Researcher: The surface in question is a patch of helices and neighbouring loops on the addiction module toxin RelE from Flavobacteriales, possibly one domain of the full protein. A 63-residue minibinder covers it.

The target sequence is MKTLRVSTKNPQQLWEDIIDKIQANNIRTWEYDGKKDAIAHTGRQYKNQFHFEYETDDYKGAILFILHSYGTDFAESKAIHFLEEMLTSHFGDRIELIN

The starting binder is QNFSKKEIEYLKAFKKELFSFYDPRIEEAKKKGDKKKIKKLEEERERIWEEEIKYGPKDHLLV

Computed backbone of the complex, before any changes:
């Protein structure tokens, strides 16, 4: 299972702010699935290939994004990179990427 | 299809990454004589490339 761990002062607030920006059409390359409480890429060539769920660690100040991939191996290899690009672009001042 | 300079740069970088992913896997299949895997990998690479030409520049750089 592939994951991305991100350091941030308020992990749950970061998640809510991601969703708010998606719903406000400020983040256009991702979509929110309220039934799964998950995000997925909107690119037509990546549709139905993966999504991310999340867990928070408020004590340590981190959010863990959990990749669920069911498309091509190439799409899987790109999924974490796409998420990192979005996080860095919209929230770079609030996060630190952790292996 | 008329692409801007930035769109062309994006597609060149994407193509390099895509072929760098698939070409070693295709070569390995060729060394093993696995004709079904060769065909599957080549068709998958071409399909991904065609989709990225059609959708990628608009989805990543301009939207």
């Amino acid at each position: 299972m592939k994951t991305l761990r991100v350091s941030t002062k308020n992990p749950q607030q970061l998640w809510e702010d991601i969703i708010d920006k998606i719903q406000a059409n400020n983040i256009r390359t991702w979509e929110y699935d309220g039934k799964k409480d998950a995000i997925a890429h909107t690119g037509r060539q990546y549709k139905n290939q993966f999504h991310f769920e999340y867990e928070t660690d408020d004590y340590k100040g981190a959010i863990l994004f959990i990749l669920h991939s069911y498309g091509t191996d190439f799409a899987e290899s790109k999924a974490i990179h796409f998420l990192e690009e979005m996080l860095t672009s919209h929230f770079g001042d609030r996060i630190e990427l952790i292996n | 299809q008329n692409f801007s300079k930035k769109e062309i740069e994006y597609l060149k970088a994407f193509k390099k990454e895509l072929f760098s992913f698939y070409d070693p896997r295709i070569e390995e299949a060729k060394k093993k004589g696995d004709k079904k895997k060769i065909k599957k990998l080549e068709e998958e690479r071409e399909r991904i490339w065609e989709e990225e030409i059609k959708y990628g520049p608009k989805d990543h750089l301009l939207v």

How does the binder sit there?

Modeller: Its first helix lies against the target's Asp73, Phe74, Ser77 and Lys78, and its second reaches Thr72, Phe74 and the loop residues Arg44 and Gln45. All the structures and changes in binding here are predictions, with no measurement behind them. Each variant is compared with the template, the best design so far.

Researcher: What does p.Glu17Asn do to the binder?

Modeller: It is expected to hurt. Glu17, in the first helix, lies against the target's Lys78 and forms a salt bridge with it. Asparagine is shorter and uncharged, and only grazes Lys78 and Phe74, so the lost charge pair is a likely cause.

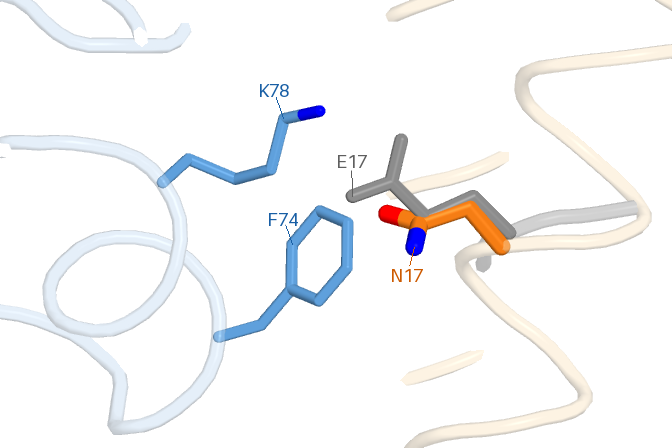
The p.Glu17Asn site beside target Phe74 and Lys78, with the old side chain gray, the new one orange and target residues blue. The close-ups each come from a single predicted structure, whose polar contacts are dashed; a bond that most other predictions lack is treated as absent in the text.

Researcher: And p.Asp59Tyr + p.His60Phe?

Modeller: Predicted binding stays about the same. Asp59, in the second helix, only brushes the target's Thr29 and Gly43 to Gln45, whereas tyrosine rests on Gly43. Position 60, in the tail, makes no lasting contact with either side chain. The binder's Leu62 also settles against Thr29, but these new contacts bring no net gain, and the template stands.

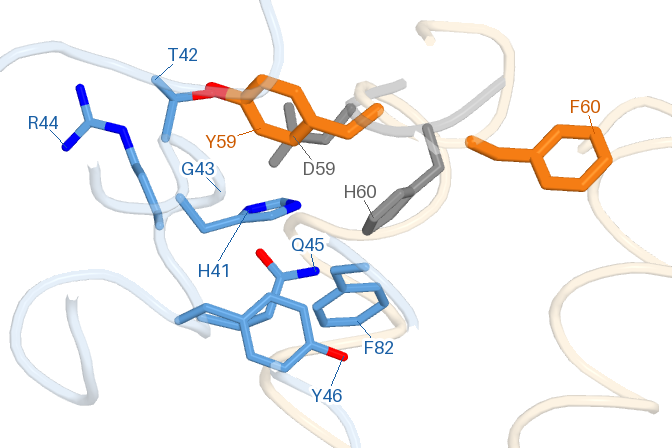
The p.Asp59Tyr + p.His60Phe sites with nearby target residues, including Gly43, Arg44 and Gln45.

Researcher: What about p.Phe21Lys?

Modeller: That is expected to hurt badly. Phe21, in the first helix, spreads its ring over the target's Asp73, Phe74 and Ser77. With lysine, the binder has no reliable placement. A flexible, charged chain is probably a poor substitute for that flat nonpolar face, even with an aspartate nearby.

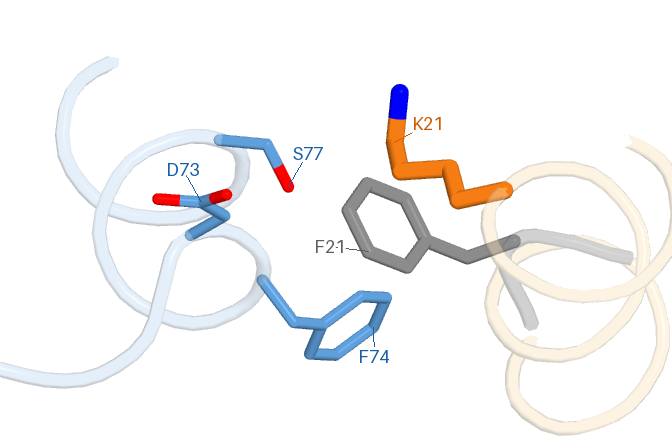
The p.Phe21Lys site with target Asp73, Phe74 and Ser77.

Researcher: How does p.Leu18Val fare?

Modeller: The prediction is that it hurts. Both side chains touch the target's Phe74 from the first helix, so a lost contact is not the explanation. Valine is shorter and less suited to helices, and may fit the ring less snugly.

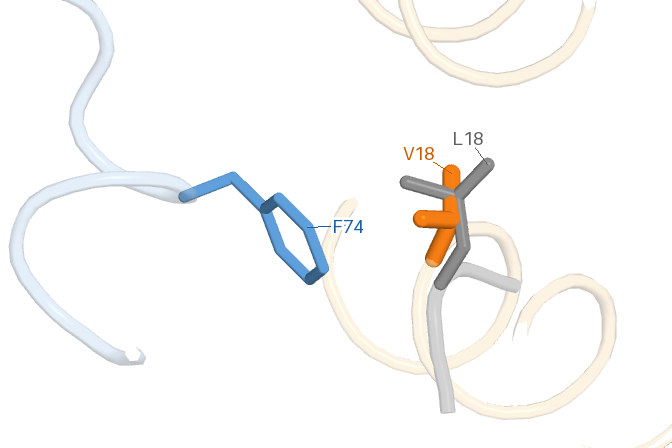
The p.Leu18Val site with target Phe74.

Researcher: And p.Tyr22Trp?

Modeller: It is expected to hurt a great deal. Tyr22 is another first-helix residue pressed against the target's Phe74, and tryptophan leaves the complex without a dependable arrangement. The larger ring system may not fit the space.

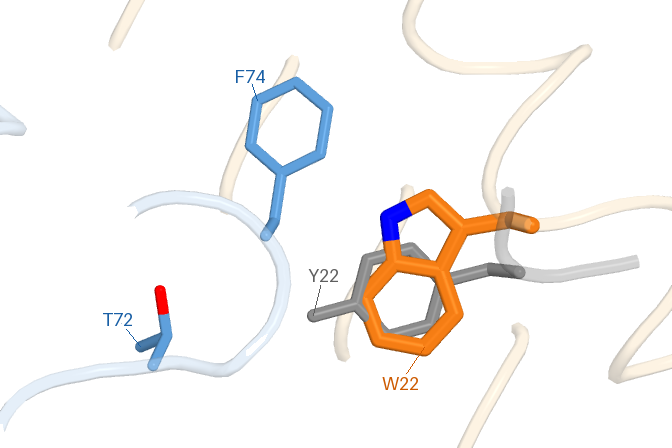
The p.Tyr22Trp site with target Thr72 and Phe74.

Researcher: What happens with p.Leu18Ile + p.Tyr22Val?

Modeller: Together they are expected to hurt severely. Ile18 still meets the target's Phe74, but Val22 no longer holds any contact with the target. That lost reach is a plausible cause, though isoleucine may contribute. With the tryptophan result, it suggests that position 22 needs something close to tyrosine in size and shape.

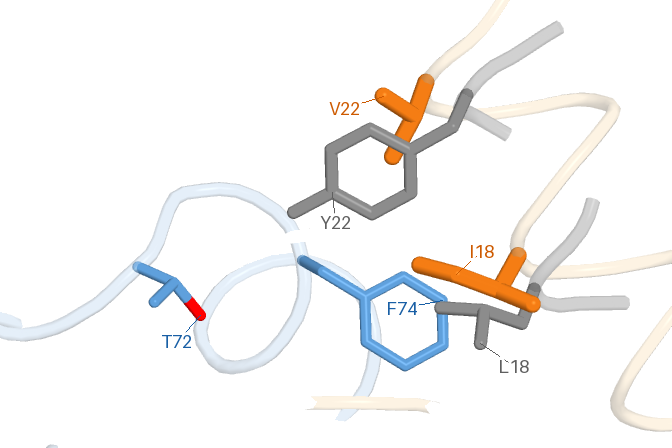
The p.Leu18Ile + p.Tyr22Val sites with target Thr72 and Phe74.

Researcher: How about p.Glu17Asp + p.Asp59Tyr?

Modeller: This pair is expected to hurt. Asp17 keeps the salt bridge to the target's Lys78 but loses glutamate's packing against it. Tyr59 again rests on Gly43, and the binder's Glu52 gains packing on Gln45. Since Tyr59 also appears in a neutral variant, suspicion falls on position 17, where length may matter alongside charge, but neither mutation is isolated.

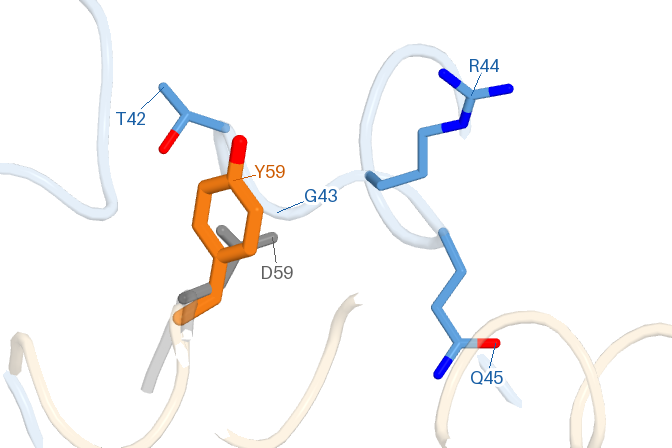
The p.Asp59Tyr site with target Thr42, Gly43, Arg44 and Gln45.

Researcher: What of p.Lys35Glu + p.Ile48Gln + p.Trp49Phe?

Modeller: The combination is expected to help, and it becomes the template. All three sit in the second helix. Gln48 lies against the target's Phe74 as isoleucine does, while positions 35 and 49 have no persistent target contact before or after. At the binder's tip, Val63 gains packing on Ser89. Glutamine may suit a spot between an aromatic ring and polar loop residues, but no one mutation can take the credit.

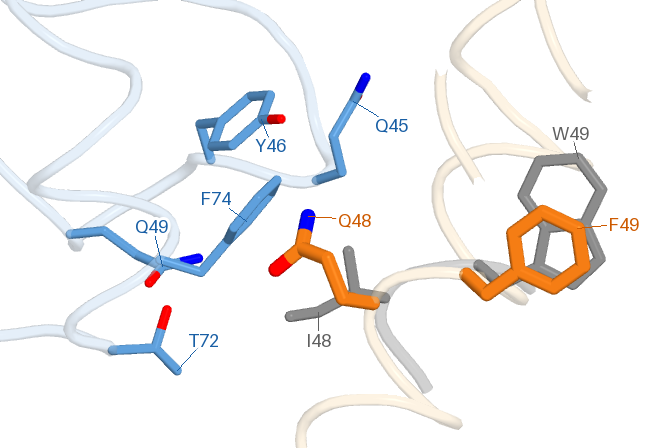
The p.Ile48Gln and p.Trp49Phe sites with target Gln45, Tyr46, Gln49, Thr72 and Phe74.

Researcher: What does p.Tyr55Leu do?

Modeller: It is expected to hurt. From the second helix, Tyr55 covers the target's Arg44 and Gln45, while leucine keeps only Arg44. A broad ring probably spans those long polar side chains better than a branched aliphatic group does.

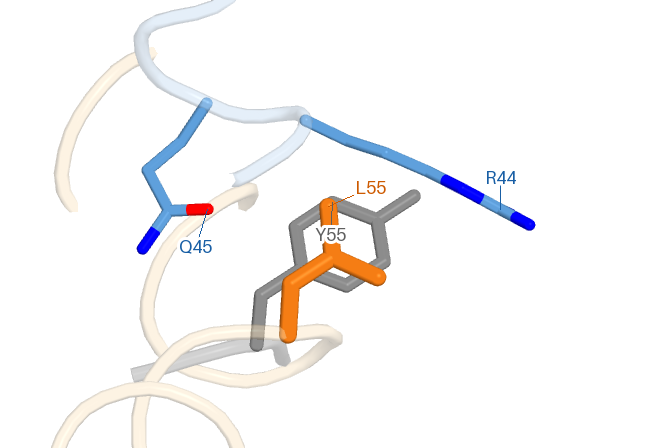
The p.Tyr55Leu site with target Arg44 and Gln45.

Researcher: And p.Phe21Arg + p.Gln48Arg?

Modeller: They are expected to hurt heavily, and no trustworthy binding position emerges. Both mutations replace side chains touching the target's Phe74 with long, positive ones, and Phe21 also covers Asp73 and Ser77. The result echoes lysine at 21, so it says little about Arg48 alone.

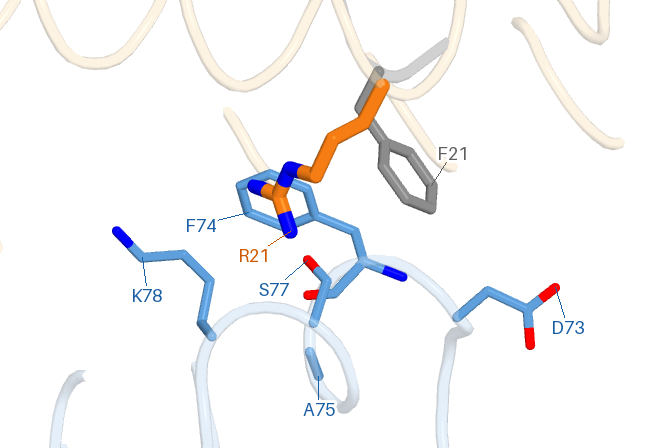
The p.Phe21Arg site, with the variant laid onto the earlier design's pose, beside target Asp73, Phe74, Ser77 and Lys78.

Researcher: What comes of p.Glu7Gln + p.Leu61Tyr?

Modeller: These are expected to help, and both are carried into the template. Neither position 7 in the first helix nor position 61 in the tail keeps a contact with the target, before or after. The contacts do not explain this gain.

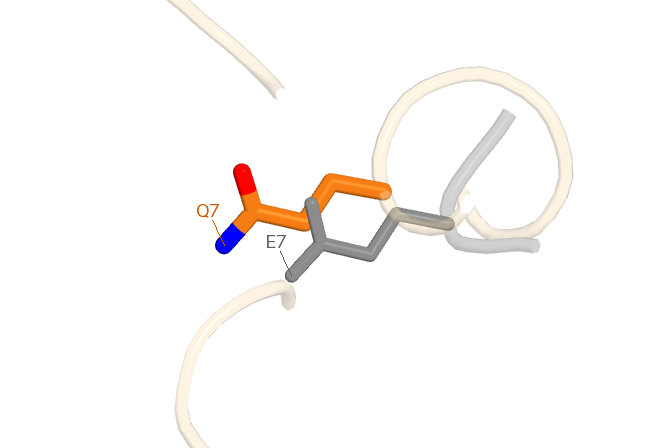
The p.Glu7Gln site, with no target residue close enough to be drawn.

Researcher: How does p.Glu17Gln + p.Tyr55Phe + p.Val63Thr compare?

Modeller: The set is expected to hurt greatly. Gln17 trades the salt bridge with the target's Lys78 for a hydrogen bond. Phe55, lacking the hydroxyl, keeps Arg44 but loses Gln45. Val63 packs against Ser89 and makes backbone hydrogen bonds with Thr29 and His90, whereas Thr63 merely skims Arg28. Separate parts of the interface change at once, so the blame cannot be apportioned.

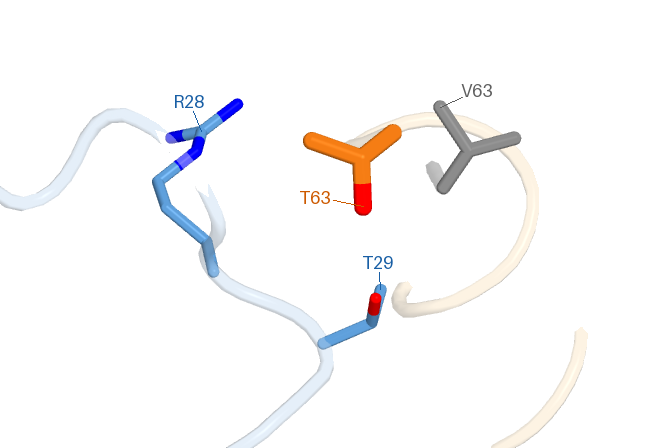
The p.Val63Thr site, with the old binder laid onto the new pose, beside target Arg28 and Thr29.

Researcher: What about p.Glu52Asp + p.Leu62Met?

Modeller: They are expected to hurt sharply, although local contacts look similar. Asp52, in the second helix, keeps the hydrogen bond to the target's Gln45, and Met62 grazes Arg28 and Thr29 as leucine does. Elsewhere, the binder's Tyr10 gains a hydrogen bond to Gln45 and Glu17 meets Phe74, but Val63 leaves Ser89 and the binder's Glu44 comes near the like-charged Asp73. Perhaps the shorter acid keeps its bond only by shifting the whole binder, though methionine may share the cost.

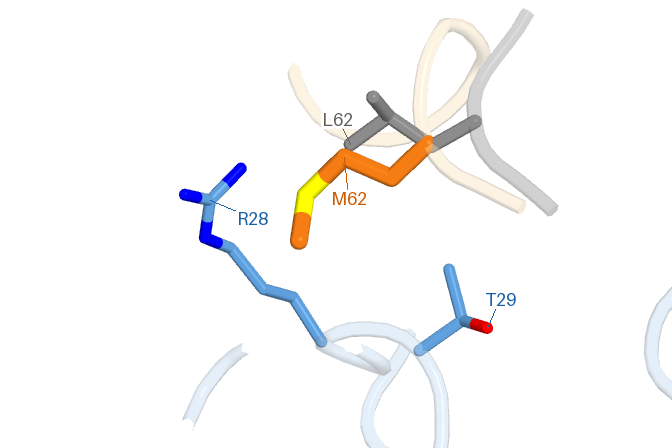
The p.Leu62Met site with target Arg28 and Thr29.

Researcher: And p.Phe21Tyr + p.Gln48Glu + p.Val63Ala?

Modeller: This variant is expected to hurt considerably, with no convincing placement on the target. It adds a hydroxyl to the ring covering Asp73, Phe74 and Ser77, puts a negative charge beside Phe74, and trims the side chain that meets Ser89. Any of these could matter.

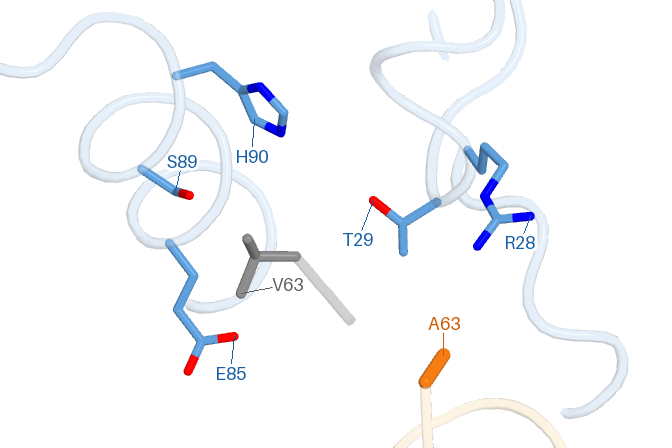
The p.Val63Ala site, with the variant laid onto the earlier design's pose, beside target Thr29, Ser89 and His90.

Researcher: What does p.Gln48Glu do alone?

Modeller: It too is expected to hurt badly, and the binder again finds no reliable position. Glutamate has nearly the shape of the glutamine lying on the target's Phe74, which points to charge, perhaps the cost of burying an acid against that ring. Both neutral side chains tried here keep the contact. This mutation could account for the previous result, leaving Tyr21 and Ala63 unjudged.

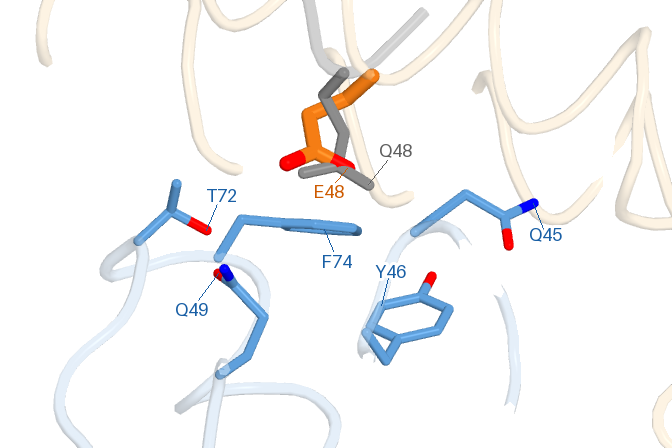
The p.Gln48Glu site with target Gln45, Tyr46, Gln49, Thr72 and Phe74.

Researcher: How does p.Glu51Leu fare?

Modeller: It is expected to make little difference, and is not kept. Leucine lies against the target's Gln45 from the second helix just as glutamate does, and the binder's Gln48 gains a hydrogen bond to the backbone of Gln45. Position 51 seems to offer packing that needs no charge.

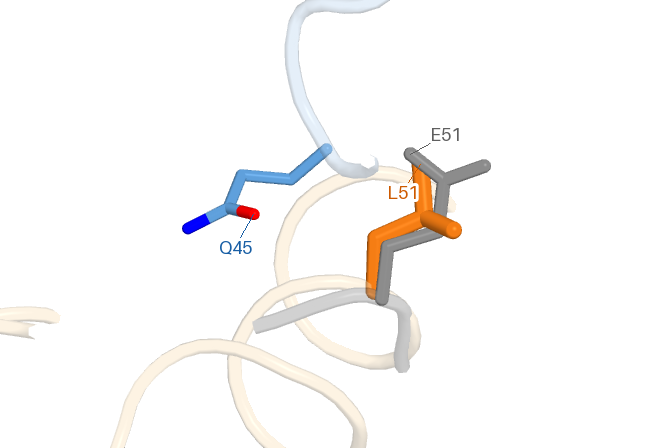
The p.Glu51Leu site with target Gln45.

Researcher: And p.Asp59Asn?

Modeller: This one is expected to help, and it joins the template. Asp59 now has no sustained target contact, whereas asparagine forms a hydrogen bond with Gln45. Its neutral amide can donate as well as accept hydrogen bonds, which plausibly suits a glutamine partner already attended by the binder's Glu51 and Glu52.

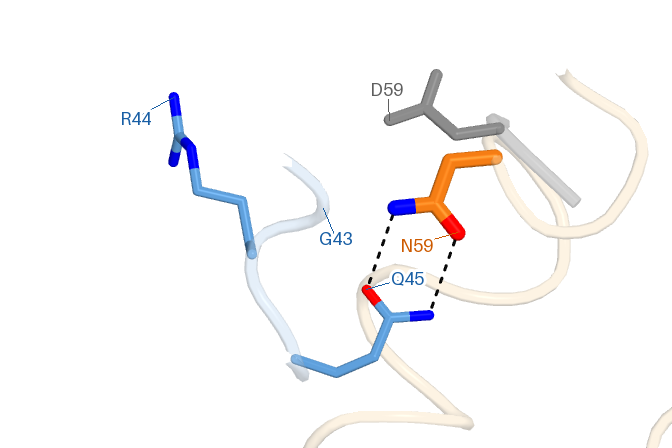
The p.Asp59Asn site with target Gly43, Arg44 and Gln45.

Researcher: Which design comes out best overall?

Modeller: The one carrying p.Glu7Gln + p.Lys35Glu + p.Ile48Gln + p.Trp49Phe + p.Asp59Asn + p.Leu61Tyr. It is predicted to bind far better than the starting design, and its modelled interface is confident.

Its sequence is QNFSKKQIEYLKAFKKELFSFYDPRIEEAKKKGDEKKIKKLEEERERQFEEEIKYGPKNHYLV

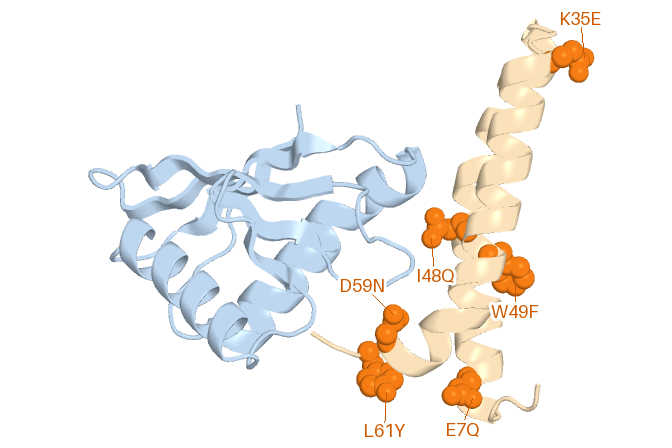
The whole final complex, with the target pale blue, the binder pale orange and the side chains that differ from the start as orange spheres.

Researcher: So what does this target want from a binder?

Modeller: The predictions favor enclosing the target's Phe74 with the binder's Phe14, Leu18, Phe21, Tyr22 and a neutral residue at 48, here glutamine. Beside that cluster, they favor a full-length glutamate at 17 to pair with Lys78, while the binder's Glu44 rests on Thr72. At the target's Arg44 and Gln45, they favor tyrosine at 55, glutamate at 52 and asparagine at 59 as hydrogen-bond partners, and either glutamate or leucine at 51. Val63 ties the tail to Ser89 and His90, though its contribution is never isolated.

They disfavor a positive charge at 21, a negative one at 48, a much larger or smaller residue at 22, and shorter side chains at 17, 18 and 55, and possibly 52. Near Phe74, even a similar-looking side chain can carry a large predicted cost.